The target is Prostate and testis expressed protein 4, from Hystricomorpha.

Target sequence: MGVLAQVRHKQGLDKKGSEKIHTSEHPVKKMYTLLLLSFSLLGLREVRSLRCNTCIYSQQSRCMQGEGFCLAKNDEACATIYYYKSNEHLYSTHMCKYRCKEEHGRRGDLMRVTMCCYKNLCNIA

Starting binder, a nanobody numbered sequentially along its chain: DVQLVESGGGLVQPGGSLRLSCAASESTIKDYAMAWYRQGPGEQRELVAVIFTSGGAIYADSVKGRFTISRDNAKNMVYLLMSNLRPEDTAVYYCNRLGAQPWGQGTQVTVSS

The two are predicted to dock like this:
Amino acid sequence: MGVLAQVRHKQGLDKKGSEKIHTSEHPVKKMYTLLLLSFSLLGLREVRSLRCNTCIYSQQSRCMQGEGFCLAKNDEACATIYYYKSNEHLYSTHMCKYRCKEEHGRRGDLMRVTMCCYKNLCNIA
Amino acid sequence: DVQLVESGGGLVQPGGSLRLSCAASESTIKDYAMAWYRQGPGEQRELVAVIFTSGGAIYADSVKGRFTISRDNAKNMVYLLMSNLRPEDTAVYYCNRLGAQPWGQGTQVTVSS
Repeated sequence: MGVLAQVRHKQGLDKKGSEKIHTSEHPVKKMYTLLLLSFSLLGLREVRSLRCNTCIYSQQSRCMQGEGFCLAKNDEACATIYYYKSNEHLYSTHMCKYRCKEEHGRRGDLMRVTMCCYKNLCNIA
Repeated sequence: DVQLVESGGGLVQPGGSLRLSCAASESTIKDYAMAWYRQGPGEQRELVAVIFTSGGAIYADSVKGRFTISRDNAKNMVYLLMSNLRPEDTAVYYCNRLGAQPWGQGTQVTVSS
């Protein structure tokens, strides 16, 4: 069977109209192409950018300087770094952070705590 | 705003124990570091403990070894188990996402003979 005809056209045949030549496009090839495009579009729809808050410094859940947003790149998360002195909050910074890890550091009465989160705008305060 | 309700405070003798509870009603806590703070009479509010999403915890030096923070993400709860209580632990205790506002009403803990 030729390339354009399809699976069962062993039937449909006139001899004269059978210049079957063309007929028939290849519905299977067309269908396969549509399936590939559908998978590509579904893949694109499933990819979403993570949006994070940015702030140079904030106090009491309010950005005092540099309020804005960023789109997290691959391997970034929304992050907040909290700074404490004698267990009192001093200020925080908010950013998109590459390979963010929950962690803390302490020197004397100074403490830094890093929080990471993975939902849009989750790094408030 | 996340609504958080603290409970479990009360009057206790030195050396006693209490378990504080923090119930979140409007949003899940599983994605956030959660914290307990306290504020004594005439004092500034201070951080007592943090519990990360991983379950790791950090404590103020004054309570390390006596207090234990924990979380139950399925029940949307955070807890603070306080043991070997001292008069200086007397305060209103508050729960929140780390660094967040506003504050709830808190729960009063009074350690007194």

Nothing here is measured: every structure and outcome is a computed prediction.

Problem: How does the binder fare with Ala57Thr in CDR2 and Gln101Gly in CDR3?

Solution: The mutant ranks about the same, and the starting design remains the running best. Position 57 makes no steady contact with either side chain. Gly101 gives up packing against target Gln60 and Ser61 but keeps the backbone hydrogen bond to Ser61, which needs no side chain.

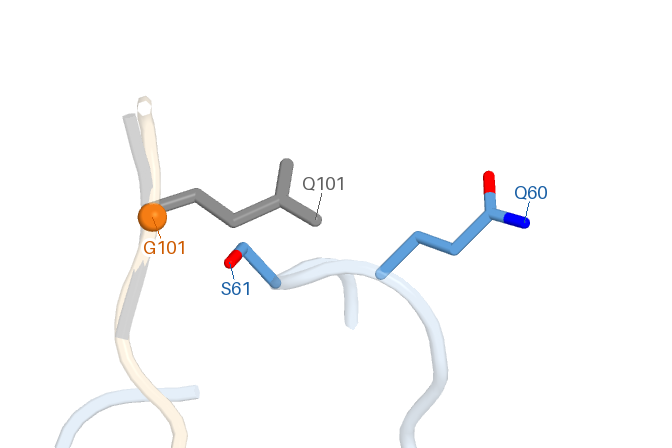
Gln101Gly beside target Gln60 and Ser61, with the old side chain gray, the new one orange and target residues blue. In every panel, a dashed line is a polar contact in that particular model; some don't hold up in repeat predictions, and the text doesn't count them.

Problem: What follows from Phe52His in CDR2 and Leu98Trp in CDR3?

Solution: Predicted affinity falls sharply, and no reliable complex emerges. Binder Phe52 normally rests against target Glu102 and Val113, and Leu98 against target Tyr82 and Val113. Histidine is more polar and tryptophan much bulkier, so either could disturb the packing around that valine.

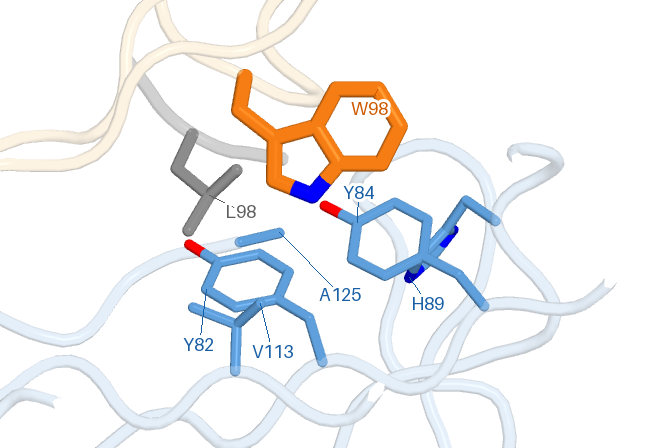
Leu98Trp with target Tyr82, Tyr84 and Val113.

Problem: What happens when the binder takes Asp31Arg, Ala33Glu, Ser54Thr and Arg97Tyr together?

Solution: It ranks far worse, with no dependable placement on the target. Arg31 puts a positive charge where aspartate forms a salt bridge with target Lys119, and Glu33 brings a charge beside nonpolar target Met115. The other replacements alter residues that hydrogen-bond to target Glu102 (Ser54) and lie against target Ile124 (Arg97). Any could contribute.

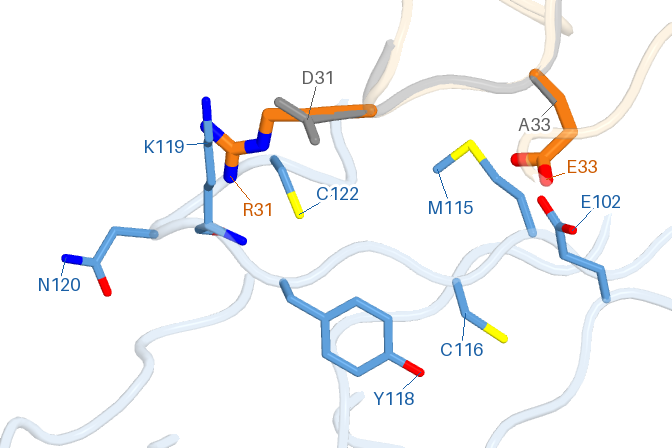
Asp31Arg and Ala33Glu, laid onto the earlier design's pose, near target Glu102, Met115 and Lys119.

Problem: What is the effect of Asp31Tyr in CDR1 with Ala100Trp in CDR3?

Solution: Predicted affinity drops steeply, and the binder's position becomes uncertain. Tyrosine cannot reproduce the salt bridge to target Lys119. Binder Ala100 only grazes target Ser61 and Ala125, and there may be no room there for tryptophan.

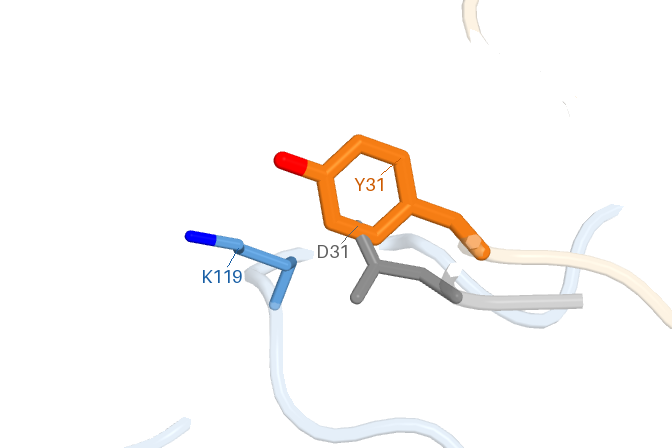
Asp31Tyr beside target Lys119.

Problem: How do Phe52Trp and Gly99His change the ranking?

Solution: The mutant ranks much worse. Trp52 extends the phenylalanine's contacts to target Glu103 and Met115, and His99 leans on target Tyr82 and Asn123. However, the backbone hydrogen bonds from binder position 99 to target Ser61 and from binder Ser54 to target Glu102 disappear. The larger rings may gain their contacts by displacing the loops.

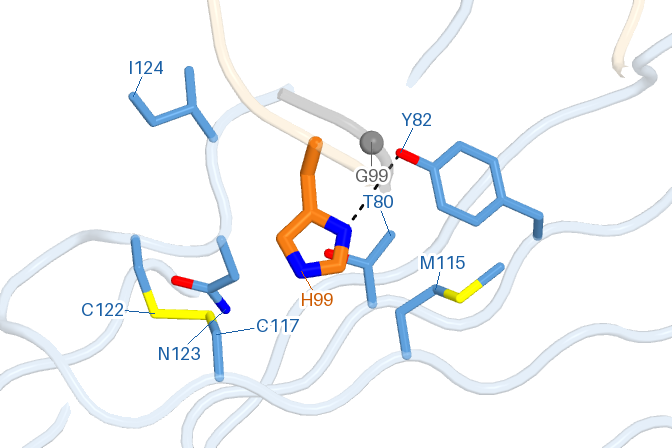
Gly99His, with the old binder laid onto the new pose, near target Tyr82 and Asn123.

Problem: Where does a mutant with Tyr32Phe in CDR1 and Leu98Ile stand?

Solution: It ranks worse than the running best. Phe32 loses the tyrosine's faint contact with target Cys122, while Ile98 retains the leucine's contacts with target Tyr82 and Val113. Binder Ser54 loses its backbone hydrogen bond to target Glu102, but these modest shifts do not clearly explain the decline.

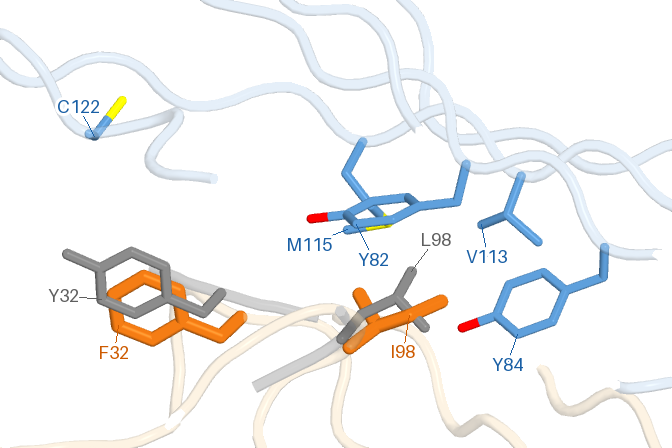
Leu98Ile and Tyr32Phe with target Tyr82, Val113 and Cys122.

Problem: What comes of combining Tyr32Trp, Thr53Ser, Arg97Lys and Leu98Val?

Solution: Predicted affinity falls a long way, leaving no trustworthy structure to inspect. Each replacement keeps its chemical class but changes size. Trp32 adds bulk near target Cys122, while the others shrink side chains that lie against target Glu102 (Thr53), Ile124 (Arg97), and Tyr82 and Val113 (Leu98). Shape may matter as much as class here.

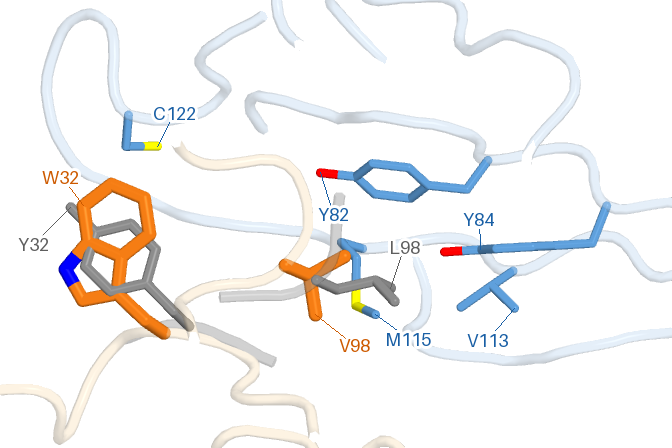
Leu98Val and Tyr32Trp with target Tyr82, Val113 and Cys122.

Problem: How does the binder respond to Leu98Asp and Gln101Ser, both in CDR3?

Solution: The mutant ranks far worse and docks in a different way. Asp98 leaves target Tyr82 and Val113 and merely brushes target His104, while Ser101 has no steady partner. Burying a carboxylate against nonpolar side chains is costly, which may be why the binder moves.

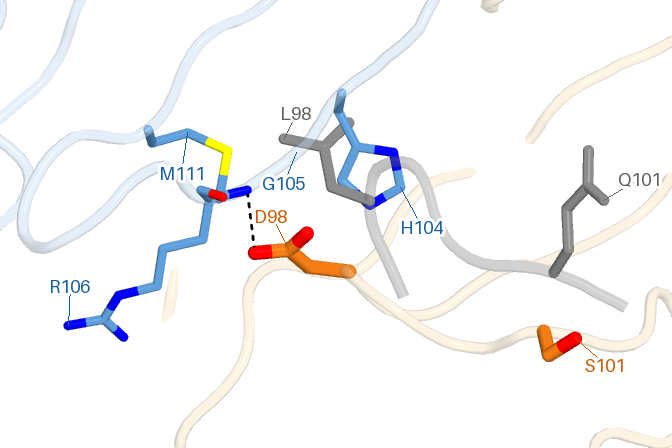
Leu98Asp and Gln101Ser, with the old binder laid onto the new pose, near target His104, Arg106 and Met111.

Problem: What do Ala33Asp in CDR1 and Arg97Tyr in CDR3 do?

Solution: A large fall in predicted affinity follows, with no convincing binding mode. As in the earlier mutant with Ala33Glu, an acid lands by target Met115 and a rigid ring replaces the flexible arginine against target Ile124. Both mutants change both positions, so the effects cannot be separated.

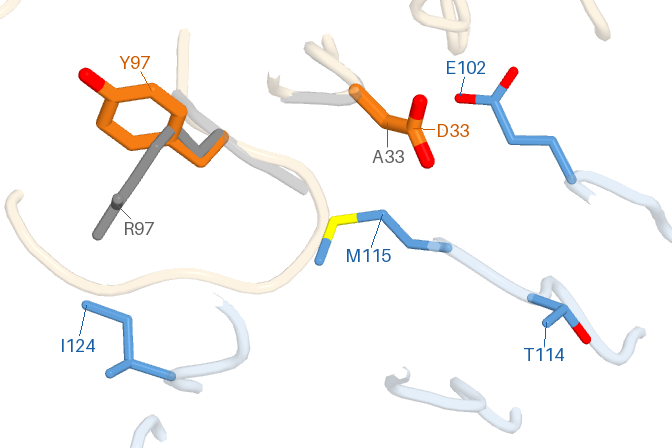
Ala33Asp and Arg97Tyr, laid onto the earlier design's pose, near target Met115 and Ile124.

Problem: How does the binder fare with Phe52Leu and Ser54Gly, both in CDR2?

Solution: It ranks better and becomes the running best, so both replacements carry forward. Leu52 still touches target Glu102 but no longer Val113, and Gly54 keeps only the backbone hydrogen bond to Glu102. Binder Leu47, Thr53 and Leu98 gain packing against target Met111, Met115 and Tyr84, respectively, although binder Leu98 and Gly99 lose their backbone bonds to target Tyr82 and Ser61. A slimmer CDR2 may let the surrounding surface settle more closely.

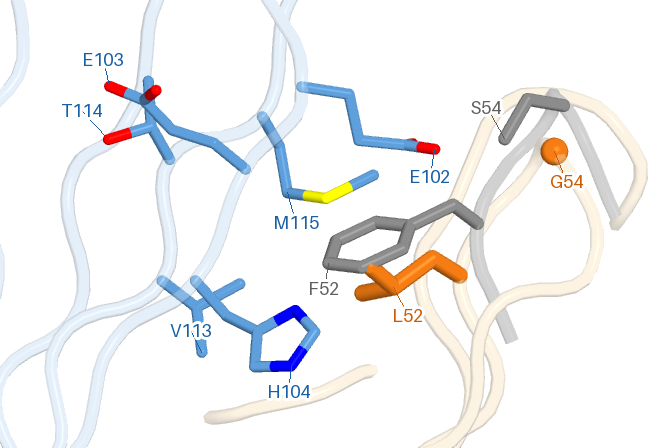
Phe52Leu and Ser54Gly with target Glu102, His104 and Val113.

Problem: On this background, what is the effect of Gly56Ser in CDR2 and Gln101Gly?

Solution: Predicted affinity falls. Ser56, like the glycine before it, finds no steady partner. Gly101 loses the packing against target Gln60 and the backbone bond to target Ser61, and binder Thr53 slips off target Met115. Those losses plausibly account for the result.

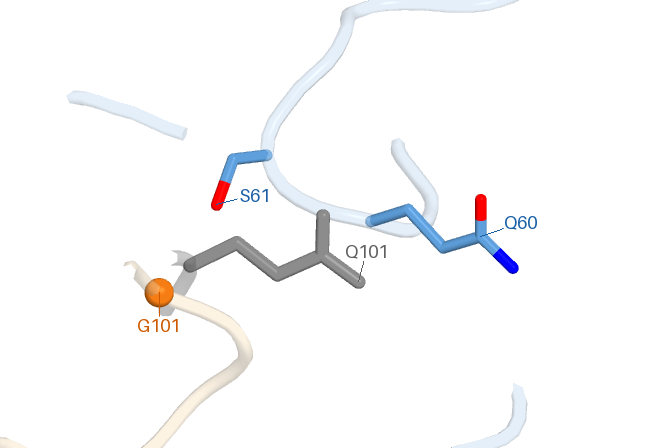
Gln101Gly beside target Gln60 and Ser61.

Problem: What if Gly56Ser and Gln101Gly come with Tyr32Val and Ala100Gly?

Solution: Predicted affinity rises, and all four replacements enter the running best. Val32 sheds the tyrosine's light contacts with target Met115, Cys122 and Ile124, Ser56 skims target His104, and Gly101 now holds its backbone bond to target Ser61. Binder Asp31 loses its salt bridge to target Lys119, while binder Lys30 escapes the repulsion of that same lysine. Comparison with the previous mutant points to Tyr32Val, Ala100Gly or both, perhaps because smaller residues let the loops fit more easily.

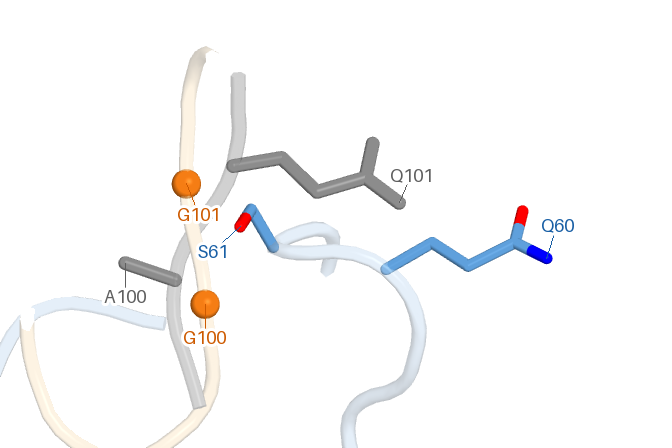
Gln101Gly and Ala100Gly beside target Gln60 and Ser61.

Problem: How does the new running best respond to Leu52Ala, Leu98Gln, Gly99His and Gly100Ser?

Solution: The mutant ranks far worse, and its placement is unreliable. Ala52 offers less surface to target Glu102, and Gln98 puts a polar amide where leucine meets target Tyr82, Tyr84 and Val113. His99 and Ser100 add side chains to a glycine stretch whose backbone hydrogen-bonds to target Tyr84 and Ser61. No single cause can be assigned.

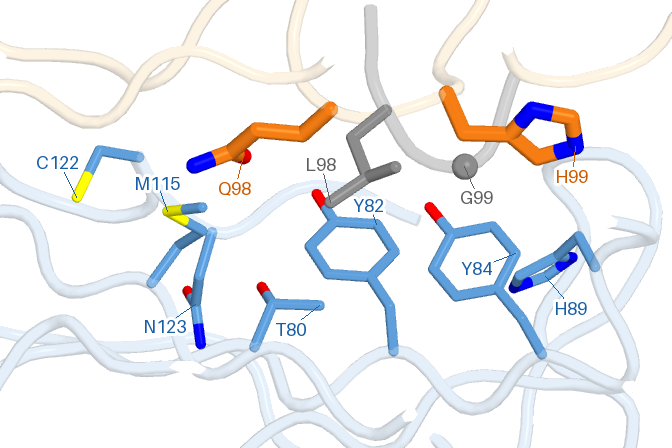
Leu98Gln and Gly99His with target Tyr82, Tyr84 and His89.

Problem: What results from Thr53Arg, Gly54Arg, Ile58Tyr and Gly99Leu?

Solution: Predicted affinity falls heavily, and no credible complex forms in the model. The arginines could in principle pair with target Glu102, but they cost the Thr53 hydroxyl that already bonds to it. Tyr58 enlarges the residue against target His104 and Met111, and Leu99 the one bonded to target Tyr84. Crowding is a reasonable guess.

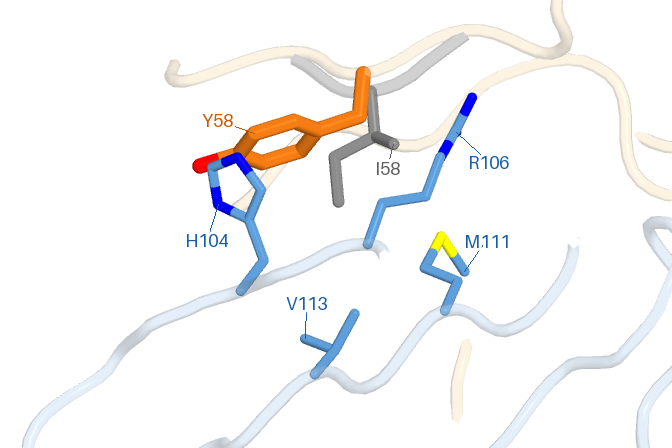
Ile58Tyr, laid onto the earlier design's pose, among target His104, Arg106, Met111 and Val113.

Problem: Where do Leu52Trp and Gly100Gln leave the binder?

Solution: They leave it ranking much worse, without a well-defined position on the target. Both add bulk, one against target Glu102 and the other close to target Ser61. This echoes the earlier mutants with tryptophan at binder position 52 or 100, although none changes either position alone.

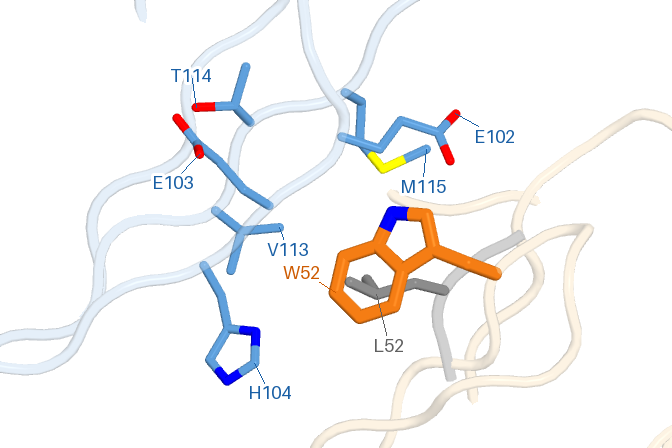
Leu52Trp with target Glu102, His104, Val113 and Met115.

Problem: What is the outcome of Leu52Tyr, Thr53Arg, Gly99Val and Gly101Leu?

Solution: The mutant ranks far worse. Tyr52 hydrogen-bonds to the target backbone at Glu103 and Thr114, Arg53 forms a salt bridge with target Glu102, and Val99 rests on target Tyr82 and His89. In exchange, binder positions 53, 99 and 101 lose their hydrogen bonds to target Glu102, Tyr84 and Ser61, and binder Leu47 and Ile58 come off target Met111. The new contacts apparently do not repay the loss of the old fit.

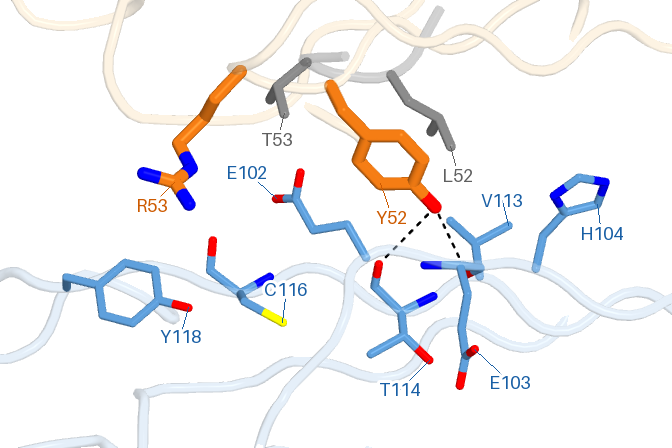
Leu52Tyr and Thr53Arg with target Glu102, Glu103, Thr114 and Tyr118.

Problem: How does the binder do with Thr53Val, Gly54Tyr, Ser56His and Leu98Ile?

Solution: Predicted affinity drops markedly. Valine resembles threonine in shape but lacks the hydroxyl, so position 53 keeps only its backbone bond to target Glu102. Tyr54 and His56 add packing against target Glu102 and His104, but Ile98 no longer reaches target Tyr84, and binder Leu47 and Ile58 again leave target Met111. The added bulk may hold the binder away from these contacts.

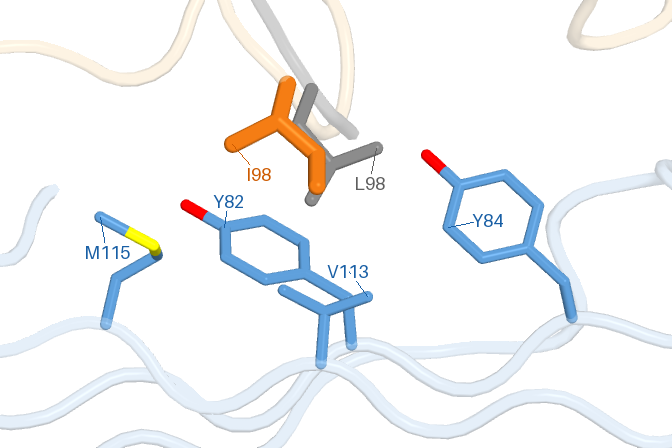
Leu98Ile with target Tyr82, Tyr84 and Val113.

Problem: What do Leu52Tyr and Ile58Tyr achieve together?

Solution: The mutant ranks worse. Tyr52 packs against target His104 and Val113 instead of Glu102. Tyr58 keeps contact with target Met111, reaches Arg106 and hydrogen-bonds to Asn87, but neighboring binder Tyr59 loses its backbone bond to target Arg106. The rings may shift CDR2 enough to outweigh their gains.

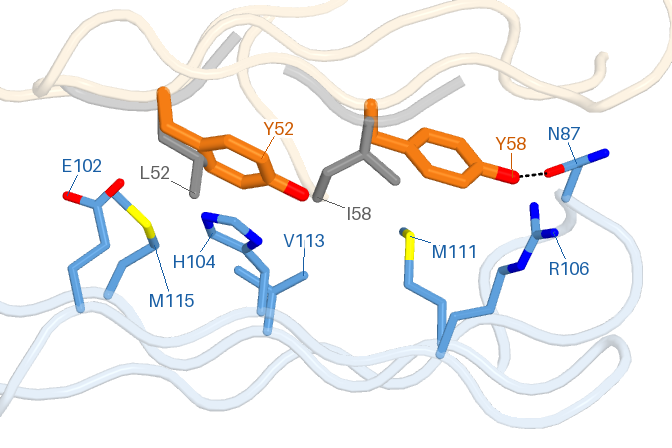
Leu52Tyr and Ile58Tyr with target Asn87, His104, Arg106, Met111 and Val113.

The best design overall carries Tyr32Val, Phe52Leu, Ser54Gly, Gly56Ser, Ala100Gly and Gln101Gly. It ranks far better than the start, and its interface is predicted with confidence.

Final sequence: DVQLVESGGGLVQPGGSLRLSCAASESTIKDVAMAWYRQGPGEQRELVAVILTGGSAIYADSVKGRFTISRDNAKNMVYLLMSNLRPEDTAVYYCNRLGGGPWGQGTQVTVSS

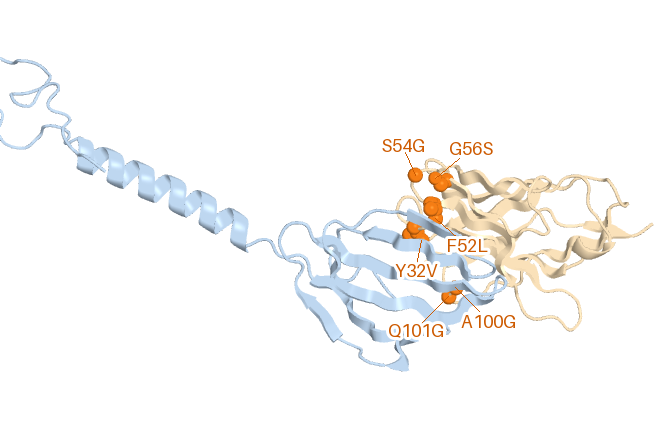
The whole final complex, with the target pale blue, the binder pale orange and the side chains that differ from the start as orange spheres.

The predictions favor compact, nonpolar side chains against this target's strands: binder Leu98 on target Tyr82, Tyr84 and Val113, binder Leu47 and Ile58 on target Met111, binder Leu52 against target Glu102, and binder Ala33 on target Met115.

Polar contacts surround that packing. The hydroxyls of binder Thr53 and Tyr37 bond to target Glu102 and Tyr84, binder Asp61 pairs with target Arg106, and binder Arg97 lies along target Ile124 while bonding to the backbone of Ala125. The binder's own backbone at positions 47, 59, 99 and 101 bonds to target Asn87, Arg106, Tyr84 and Ser61, respectively, and the favored design has glycine at binder positions 54 and 99 to 101.

On the binder, the predictions argue against large rings at 52, acids at 33, polar or differently shaped residues at 98, loss of Thr53 or Arg97, and bulk at 99 and 100. Every mutant combines replacements, so these preferences are inferred from patterns. Overall, the models favor a close fit of small side chains and backbone over extra contacts made with larger residues.